Engineer: The target is a bacterial SnoaL-like domain-containing protein, with this sequence: MTTQQTRSVQDFITGFRNRDTDAALAAVADDVAVTVYPLQLADTGRSVIATVLDDLARAFPDLLLTVRSVLELGPVVVAEIKIEGTQAADYVGVINQEKHLDVDSAWRFTVTGEQITAIDVYWCQNQLYRRLAVKRTDHVAIV

The starting binder is: MRIIIYEIPDTGNDDVDESDFDLSLFDDLDDEDFVVIQVFVKRNGELEFIDGWIVSYDGTFYRRR

Predicted complex (target, then binder):
């Protein structure tokens, strides 16, 4: 039997993968703490993660998620997710040039009972910018 | 990208800083890469998350708890 915390995260990822934000949110607490470090986003509420998911789905309508690993560490689930898609709209200040994205991301989920109460997301902005053909003269770490 | 799970002993001191990590683990990063460190302590047989770190390609440590 899959643990409840792993099941809650799998339900979230399934909703995300299917571009079904309502289904993904069913696993998420009303007051979820959401941090997306490369976007310098830190806020509370289901609407915060809903916007993150919806922005991705809008910019990449052919979004493909590949779950590379899932680690259950007590109440914490850490997932490695590769995010792919062909850009179809501007995304987080990146002008649409119809390039193909493939970015490695790490997602930390904190689960309390049956609900995700924290989501912390990491990726490398240099990788994202390079894939989307953003010309830069400096390197950007995850911030 | 690599995820490193770092478990510390339950000594009553949960403080971790960048000097606690073996820097040679980060020698091969390029500017599209990073390492995610998740720090746990095992108390009474159960893992407790206590800290998170990101190591960027230039060796800079960011605490991301």
């Amino acid at each position: 039997m899959t643990t409840q915390q792993t099941r809650s995260v799998q339900d979230f990822i399934t909703g995300f993968r299917n571009r079904d934000t309502d289904a993904a949110l069913a696993a998420v607490a009303d007051d979820v703490a959401v941090t997306v470090y490369p976007l310098q986003l830190a806020d509370t509420g289901r609407s915060v993660i809903a916007t993150v998911l919806d922005d991705l789905a809008r910019a990449f309508p052919d979004l493909l998620l590949t779950v590379r690993s899932v680690l259950e560490l007590g109440p914490v689930v850490v997932a490695e997710i590769k995010i792919e898609g062909t850009q179809a709209a501007d995304y987080v200040g990146v002008i649409n040039q119809e390039k193909h994205l493939d970015v490695d991301s790490a997602w930390r989920f904190t689960v309390t009972g049956e609900q995700i109460t924290a989501i912390d997301v990491y990726w490398c902005q240099n990788q994202l910018y390079r894939r989307l053909a953003v010309k830069r003269t400096d390197h950007v770490a995850i911030v | 990208m690599r995820i490193i799970i770092y478990e510390i002993p339950d000594t009553g001191n949960d403080d971790v800083d960048e000097s606690d990590f073996d820097l040679s683990l980060f020698d091969d990063l390029d500017d599209e890469d990073f390492v995610v460190i998740q720090v746990f302590v095992k108390r009474n047989g159960e893992l407790e998350f206590i800290d998170g770190w990101i190591v960027s390609y230039d060796g800079t440590f960011y605490r991301r708890r």

Analyst: All structures and changes in binding here come from computation, not measurement.

Engineer: What does Ile3Trp do in the binder's first strand?

Analyst: It is predicted to be neutral, so the starting design remains the running best. Ile3 rests on target Val78, and the larger tryptophan also reaches Leu71. The binder shifts, however, gaining and losing contacts elsewhere in a trade that may cancel out.

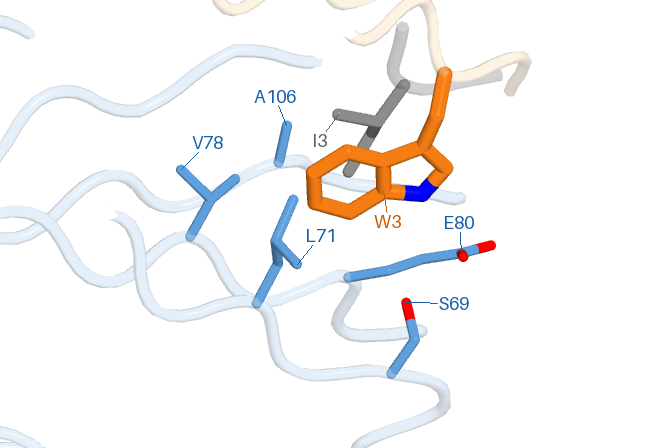
Ile3Trp near target Leu71 and Val78, with the old side chain gray, the new one orange and target residues blue. The close-ups each come from a single predicted structure, whose polar contacts are dashed; the text follows the consensus of the predictions, so the two can differ.

Engineer: And Ile54Leu, in the third strand?

Analyst: Modelled binding hardly changes. Leucine keeps isoleucine's contact with target Tyr122 but loses Ile142. New packing by binder Val36 may offset this and other losses, including binder Asp31's backbone hydrogen bond.

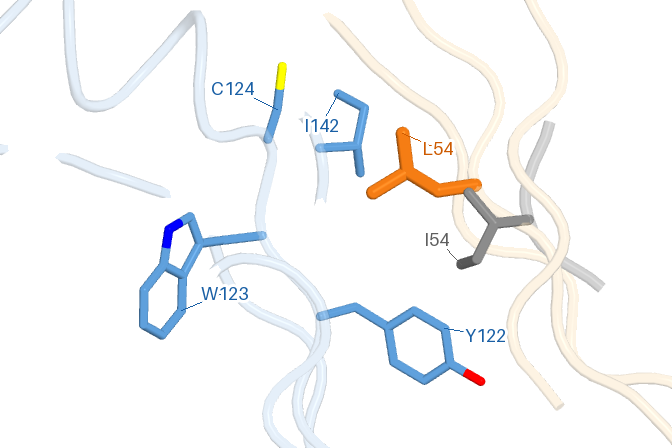
Ile54Leu beside target Tyr122 and Ile142.

Engineer: What about Met1Tyr, at the start of the chain?

Analyst: The modelled interaction gets weaker. Met1 lies against target Glu80, Ser105 and Ala106. The tyrosine design has no reliable placement, but a rigid ring may fit there less well than flexible methionine.

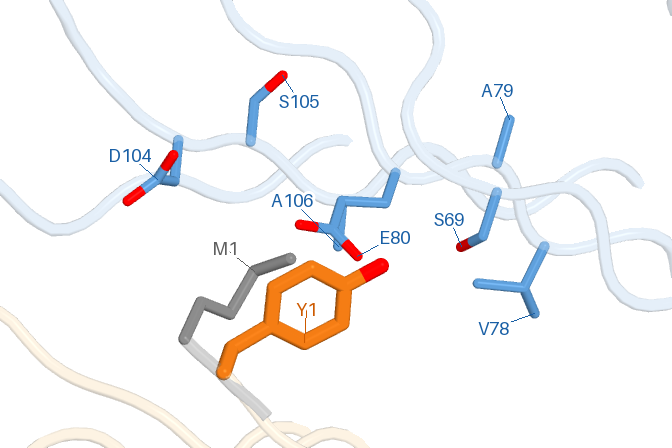
Met1Tyr with target Glu80, Ser105 and Ala106.

Engineer: How does the loop mutation Glu32Lys fare?

Analyst: It is predicted to diminish binding. Glu32 touches target Gln127 and forms salt bridges with Arg130 and Arg131 on a helix. Lysine's contacts are uncertain, but reversing the charge probably turns attraction into repulsion.

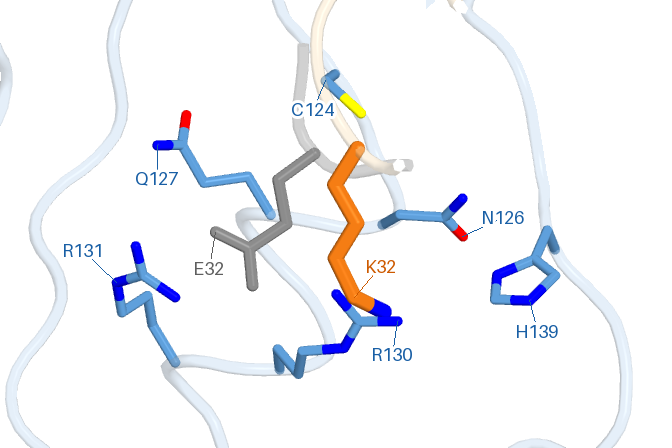
Glu32Lys, overlaid on the earlier pose, near target Gln127, Arg130 and Arg131.

Engineer: And Glu32Arg?

Analyst: Predicted binding falls here too. No dependable pose emerges, but arginine is also positive and cannot replace glutamate's salt bridges to the target's arginines.

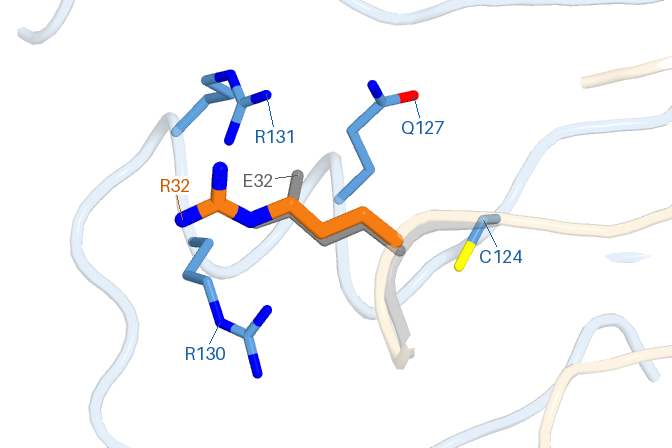
Glu32Arg, placed on the earlier pose, beside target Arg130 and Arg131.

Engineer: Next door, what happens with Asp31Glu?

Analyst: The mutation is predicted to be deleterious. Asp31 makes a salt bridge with target Arg130 and a backbone hydrogen bond to Asn126. Glutamate's placement is unresolved, but since the charge is unchanged, its extra length may be the problem.

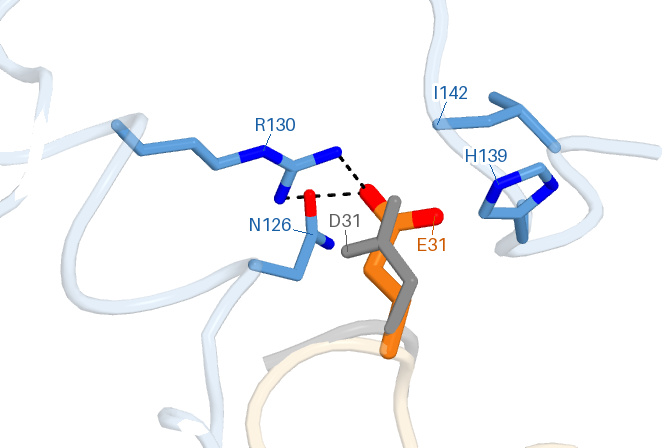
Asp31Glu with target Asn126 and Arg130.

Engineer: What does Met1Glu do?

Analyst: The modelled interaction gets much weaker. The new arrangement is unclear, but a negative charge where methionine meets target Glu80 could add repulsion to a loss of nonpolar packing.

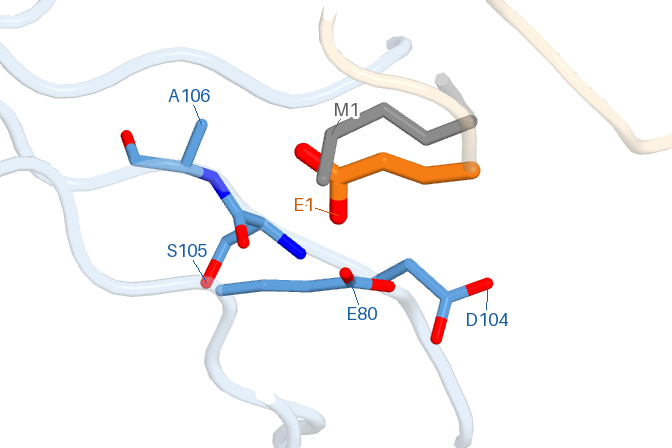
Met1Glu near target Glu80, Asp104 and Ala106.

Engineer: How about Phe49Ile, in the third strand?

Analyst: It is predicted to boost binding, and this design becomes the running best. Phenylalanine leans on target Arg108, whereas isoleucine meets Leu73, Pro75 and Val76, a nonpolar patch that plausibly suits a branched hydrocarbon. The binder also shifts, its Phe34 leaving target Trp123 and Cys124 and picking up Asp104, Ser105 and Ala106.

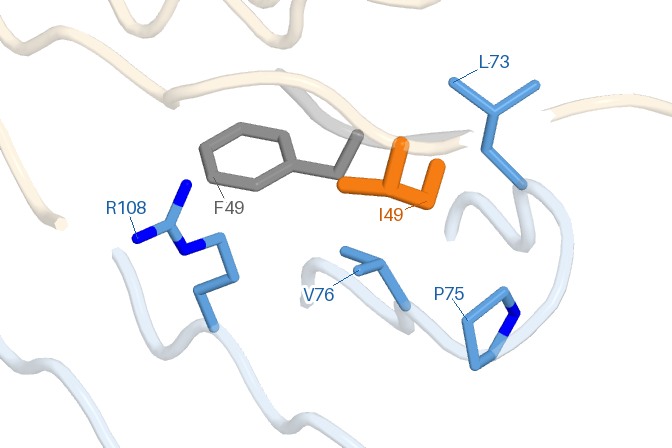
Phe49Ile among target Leu73, Pro75, Val76 and Arg108.

Engineer: On that background, what does Glu32Leu do?

Analyst: Predicted binding drops sharply. Leucine cannot be positioned with confidence, and it has no charge to pair with target Arg130 and Arg131. Together with the lysine and arginine designs, this suggests that glutamate's negative charge itself matters.

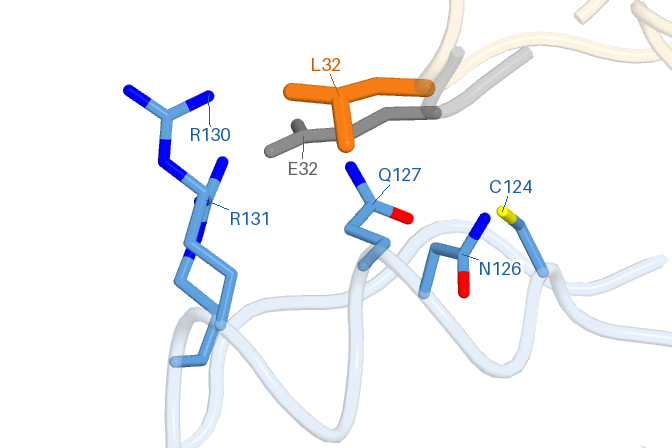
Glu32Leu beside target Gln127, Arg130 and Arg131.

Engineer: And Ile5Lys, in the first strand?

Analyst: The modelled interaction gets stronger, so Lys5 joins Ile49 in the running best. Both side chains touch target Leu71 and Leu73, so the contacts do not explain the gain. Lysine's hydrocarbon stem may preserve the packing while its charged tip stays in water.

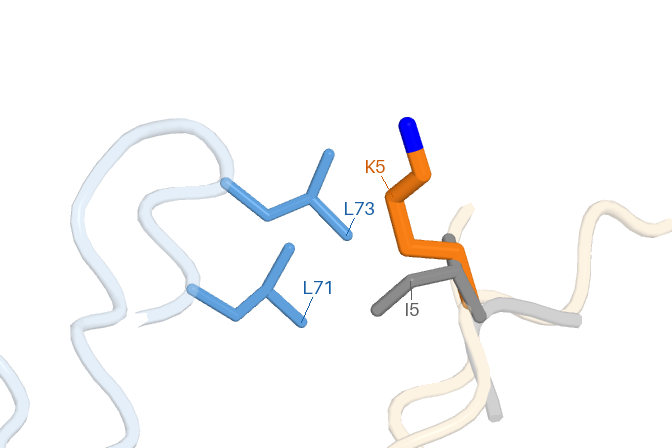
Ile5Lys with target Leu71 and Leu73.

Engineer: What comes of Met1Gln?

Analyst: It is predicted to be strongly deleterious. Met1 now rests on target Glu80 and Ala106, while glutamine's position is uncertain. With aromatic, acidic and neutral polar replacements all disfavored, the site seems to prefer a flexible nonpolar chain.

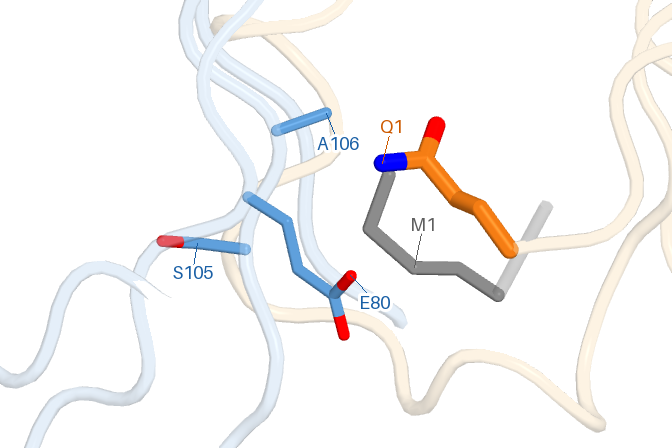
Met1Gln, superimposed on the earlier pose, near target Glu80, Ser105 and Ala106.

Engineer: In the second strand, what about Gln38Glu?

Analyst: Predicted binding stays about level, and Gln38 is kept. Its hydrogen bond to target Arg108 becomes a salt bridge, and its packing moves from Leu73 and Val76 to Leu71, Val78 and Arg108. The cost of taking a charge out of water may cancel the added attraction.

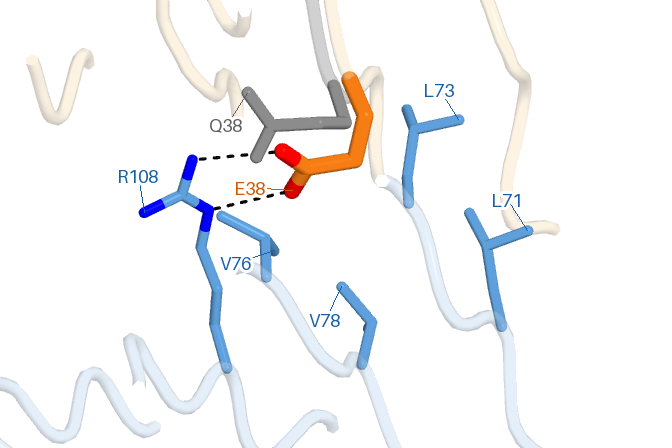
Gln38Glu among target Leu71, Leu73, Val76, Val78 and Arg108.

Engineer: How does Asp31Tyr compare with the running best?

Analyst: Its modelled interaction is far weaker. Tyrosine keeps the backbone hydrogen bond to target Asn126 and lies against Asn126 and Arg130, but the salt bridge disappears, as does binder Glu32's packing against that arginine. The ring apparently cannot make up for the short acidic side chain.

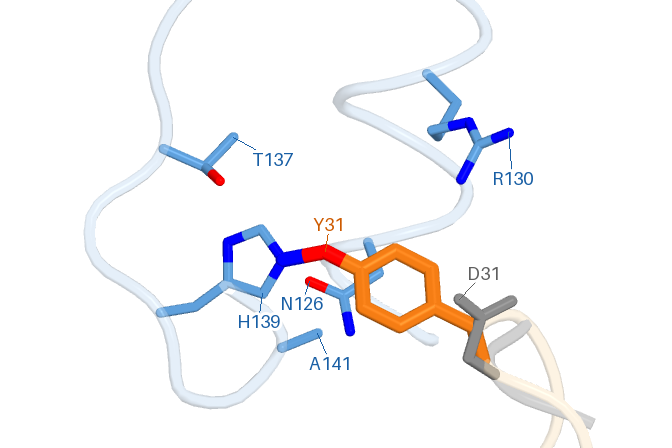
Asp31Tyr near target Asn126, Arg130 and His139.

Engineer: What does Gly52Asp do in the third strand?

Analyst: It is predicted to diminish binding greatly. Gly52 only grazes target Arg108, and without a trustworthy pose for the new design, the contacts leave the cause open. Aspartate could in principle pair with arginine, but it may lack room or disturb the strand.

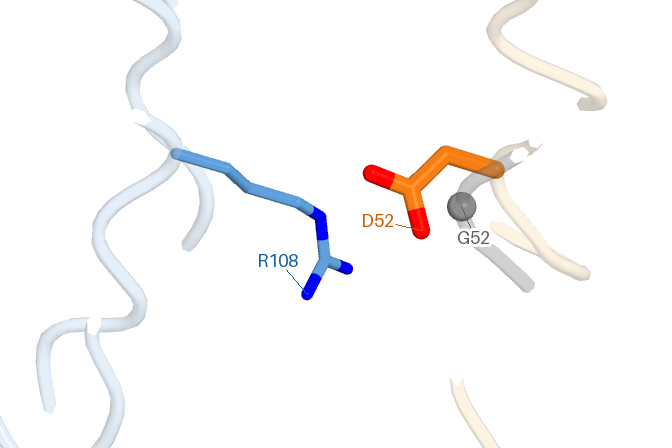
Gly52Asp beside target Arg108.

Engineer: And Ile54Glu, further along?

Analyst: That is predicted to be beneficial, and it enters the running best alongside Lys5 and Ile49. Glutamate keeps the contact with target Tyr122 and gives up Tyr37. Binder Phe34 regains target Trp123 and Cys124, and binder Val36 meets target Tyr122, though binder Tyr62 and Arg64 lose contacts. Glu54 makes no salt bridge to the target, so the benefit may be indirect.

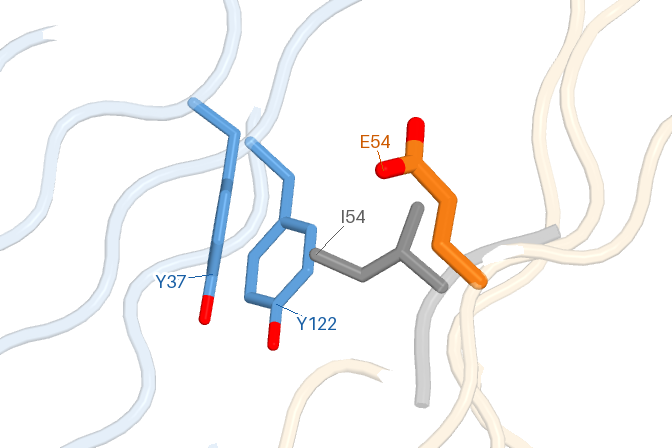
Ile54Glu with target Tyr37 and Tyr122.

Engineer: What happens with the loop mutation Phe34Ala?

Analyst: Modelled binding weakens substantially. The ring spans target Asp104, Ser105, Ala106, Tyr122, Trp123 and Cys124. The alanine design's geometry is uncertain, but a methyl group probably leaves most of that surface uncovered.

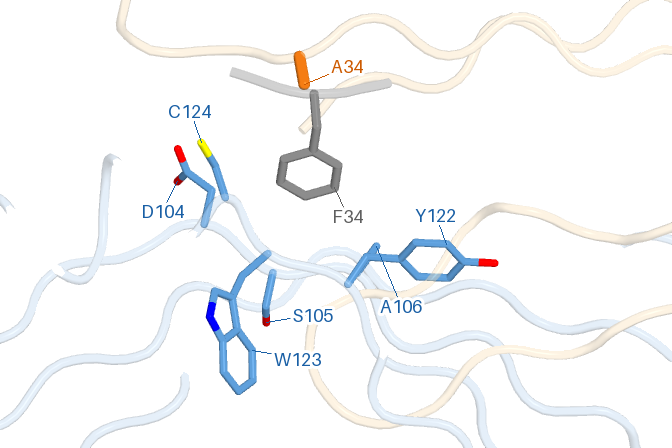
Phe34Ala, overlaid on the earlier pose, among target Asp104, Ala106, Tyr122 and Trp123.

Engineer: How about Ile3Gly?

Analyst: A large loss of binding is predicted. Ile3 now touches target Leu71, Val78 and Glu80. No clear pose is available for glycine, which removes the side chain and may loosen the strand. Since tryptophan is tolerated in the starting design, nonpolar bulk seems to matter here.

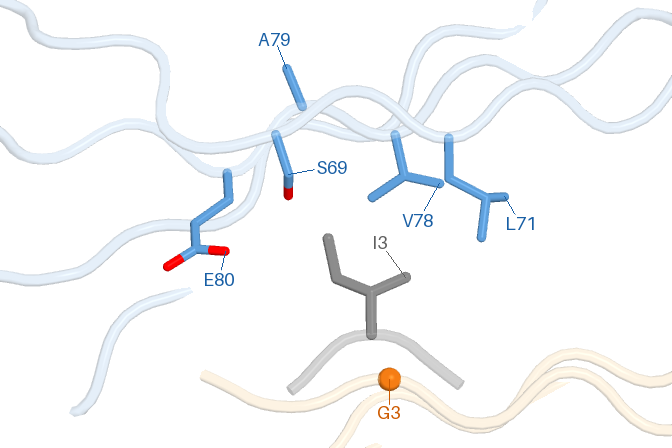
Ile3Gly, placed on the earlier pose, near target Leu71, Val78 and Glu80.

Engineer: And Leu47Lys, in the third strand?

Analyst: The modelled interaction gets far weaker. Leu47 sits against target Leu73, and lysine's placement is in doubt. Unlike binder position 5, which touches the same leucine, this site may give a charged tip no easy route to water.

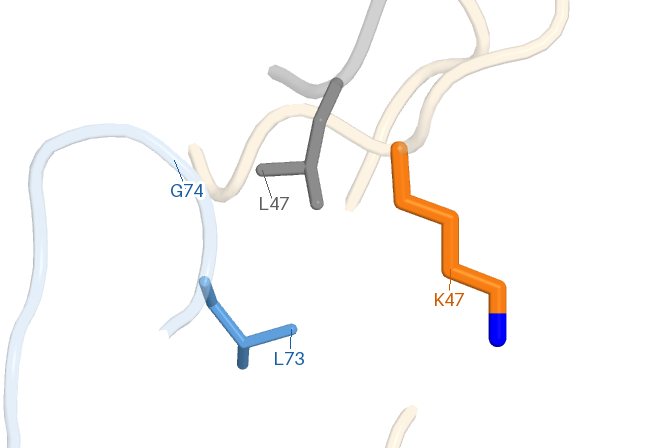
Leu47Lys, superimposed on the earlier pose, beside target Leu73 and Gly74.

Engineer: Which design is best overall?

Analyst: The one combining Phe49Ile, Ile5Lys and Ile54Glu. It has a confidently modelled interface and is predicted to bind far better than the start. Its sequence is: MRIIKYEIPDTGNDDVDESDFDLSLFDDLDDEDFVVIQVFVKRNGELEIIDGWEVSYDGTFYRRR

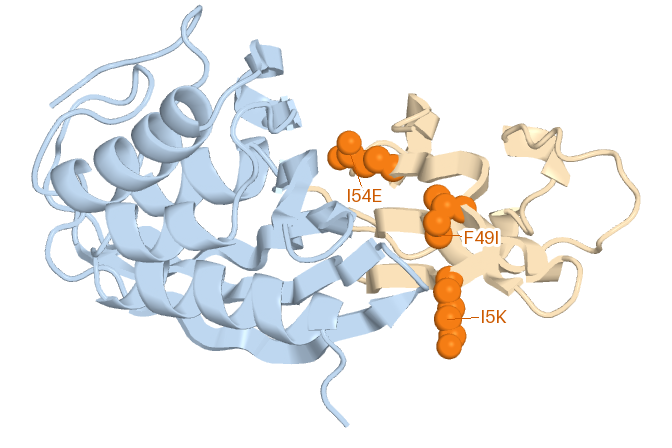
The whole final complex, with the target pale blue, the binder pale orange and the side chains from Ile5Lys, Phe49Ile and Ile54Glu as orange spheres.

Engineer: So what does this target want from a binder?

Analyst: The predictions favor nonpolar cover for target Leu71, Leu73, Pro75, Val76 and Val78, supplied by a bulky side chain at binder position 3, leucine at 47 and isoleucine at 49. They also favor the binder's flexible Met1 near target Glu80 and Ala106, and its Phe34 ring spanning the target stretches around Ser105 and Trp123. Opposite target Arg130 and Arg131, they prefer acids: a short aspartate at binder position 31 and glutamate at 32.

Elsewhere on the binder, the predicted value of charge depends on the site. Lys5 and Glu54 help while retaining some packing, whereas Glu38 adds a salt bridge without a clear gain. The predictions argue against stripping the side chains at 3 or 34, making position 1 polar or aromatic, removing the acids at 31 or 32, putting lysine at 47, or replacing Gly52 with aspartate.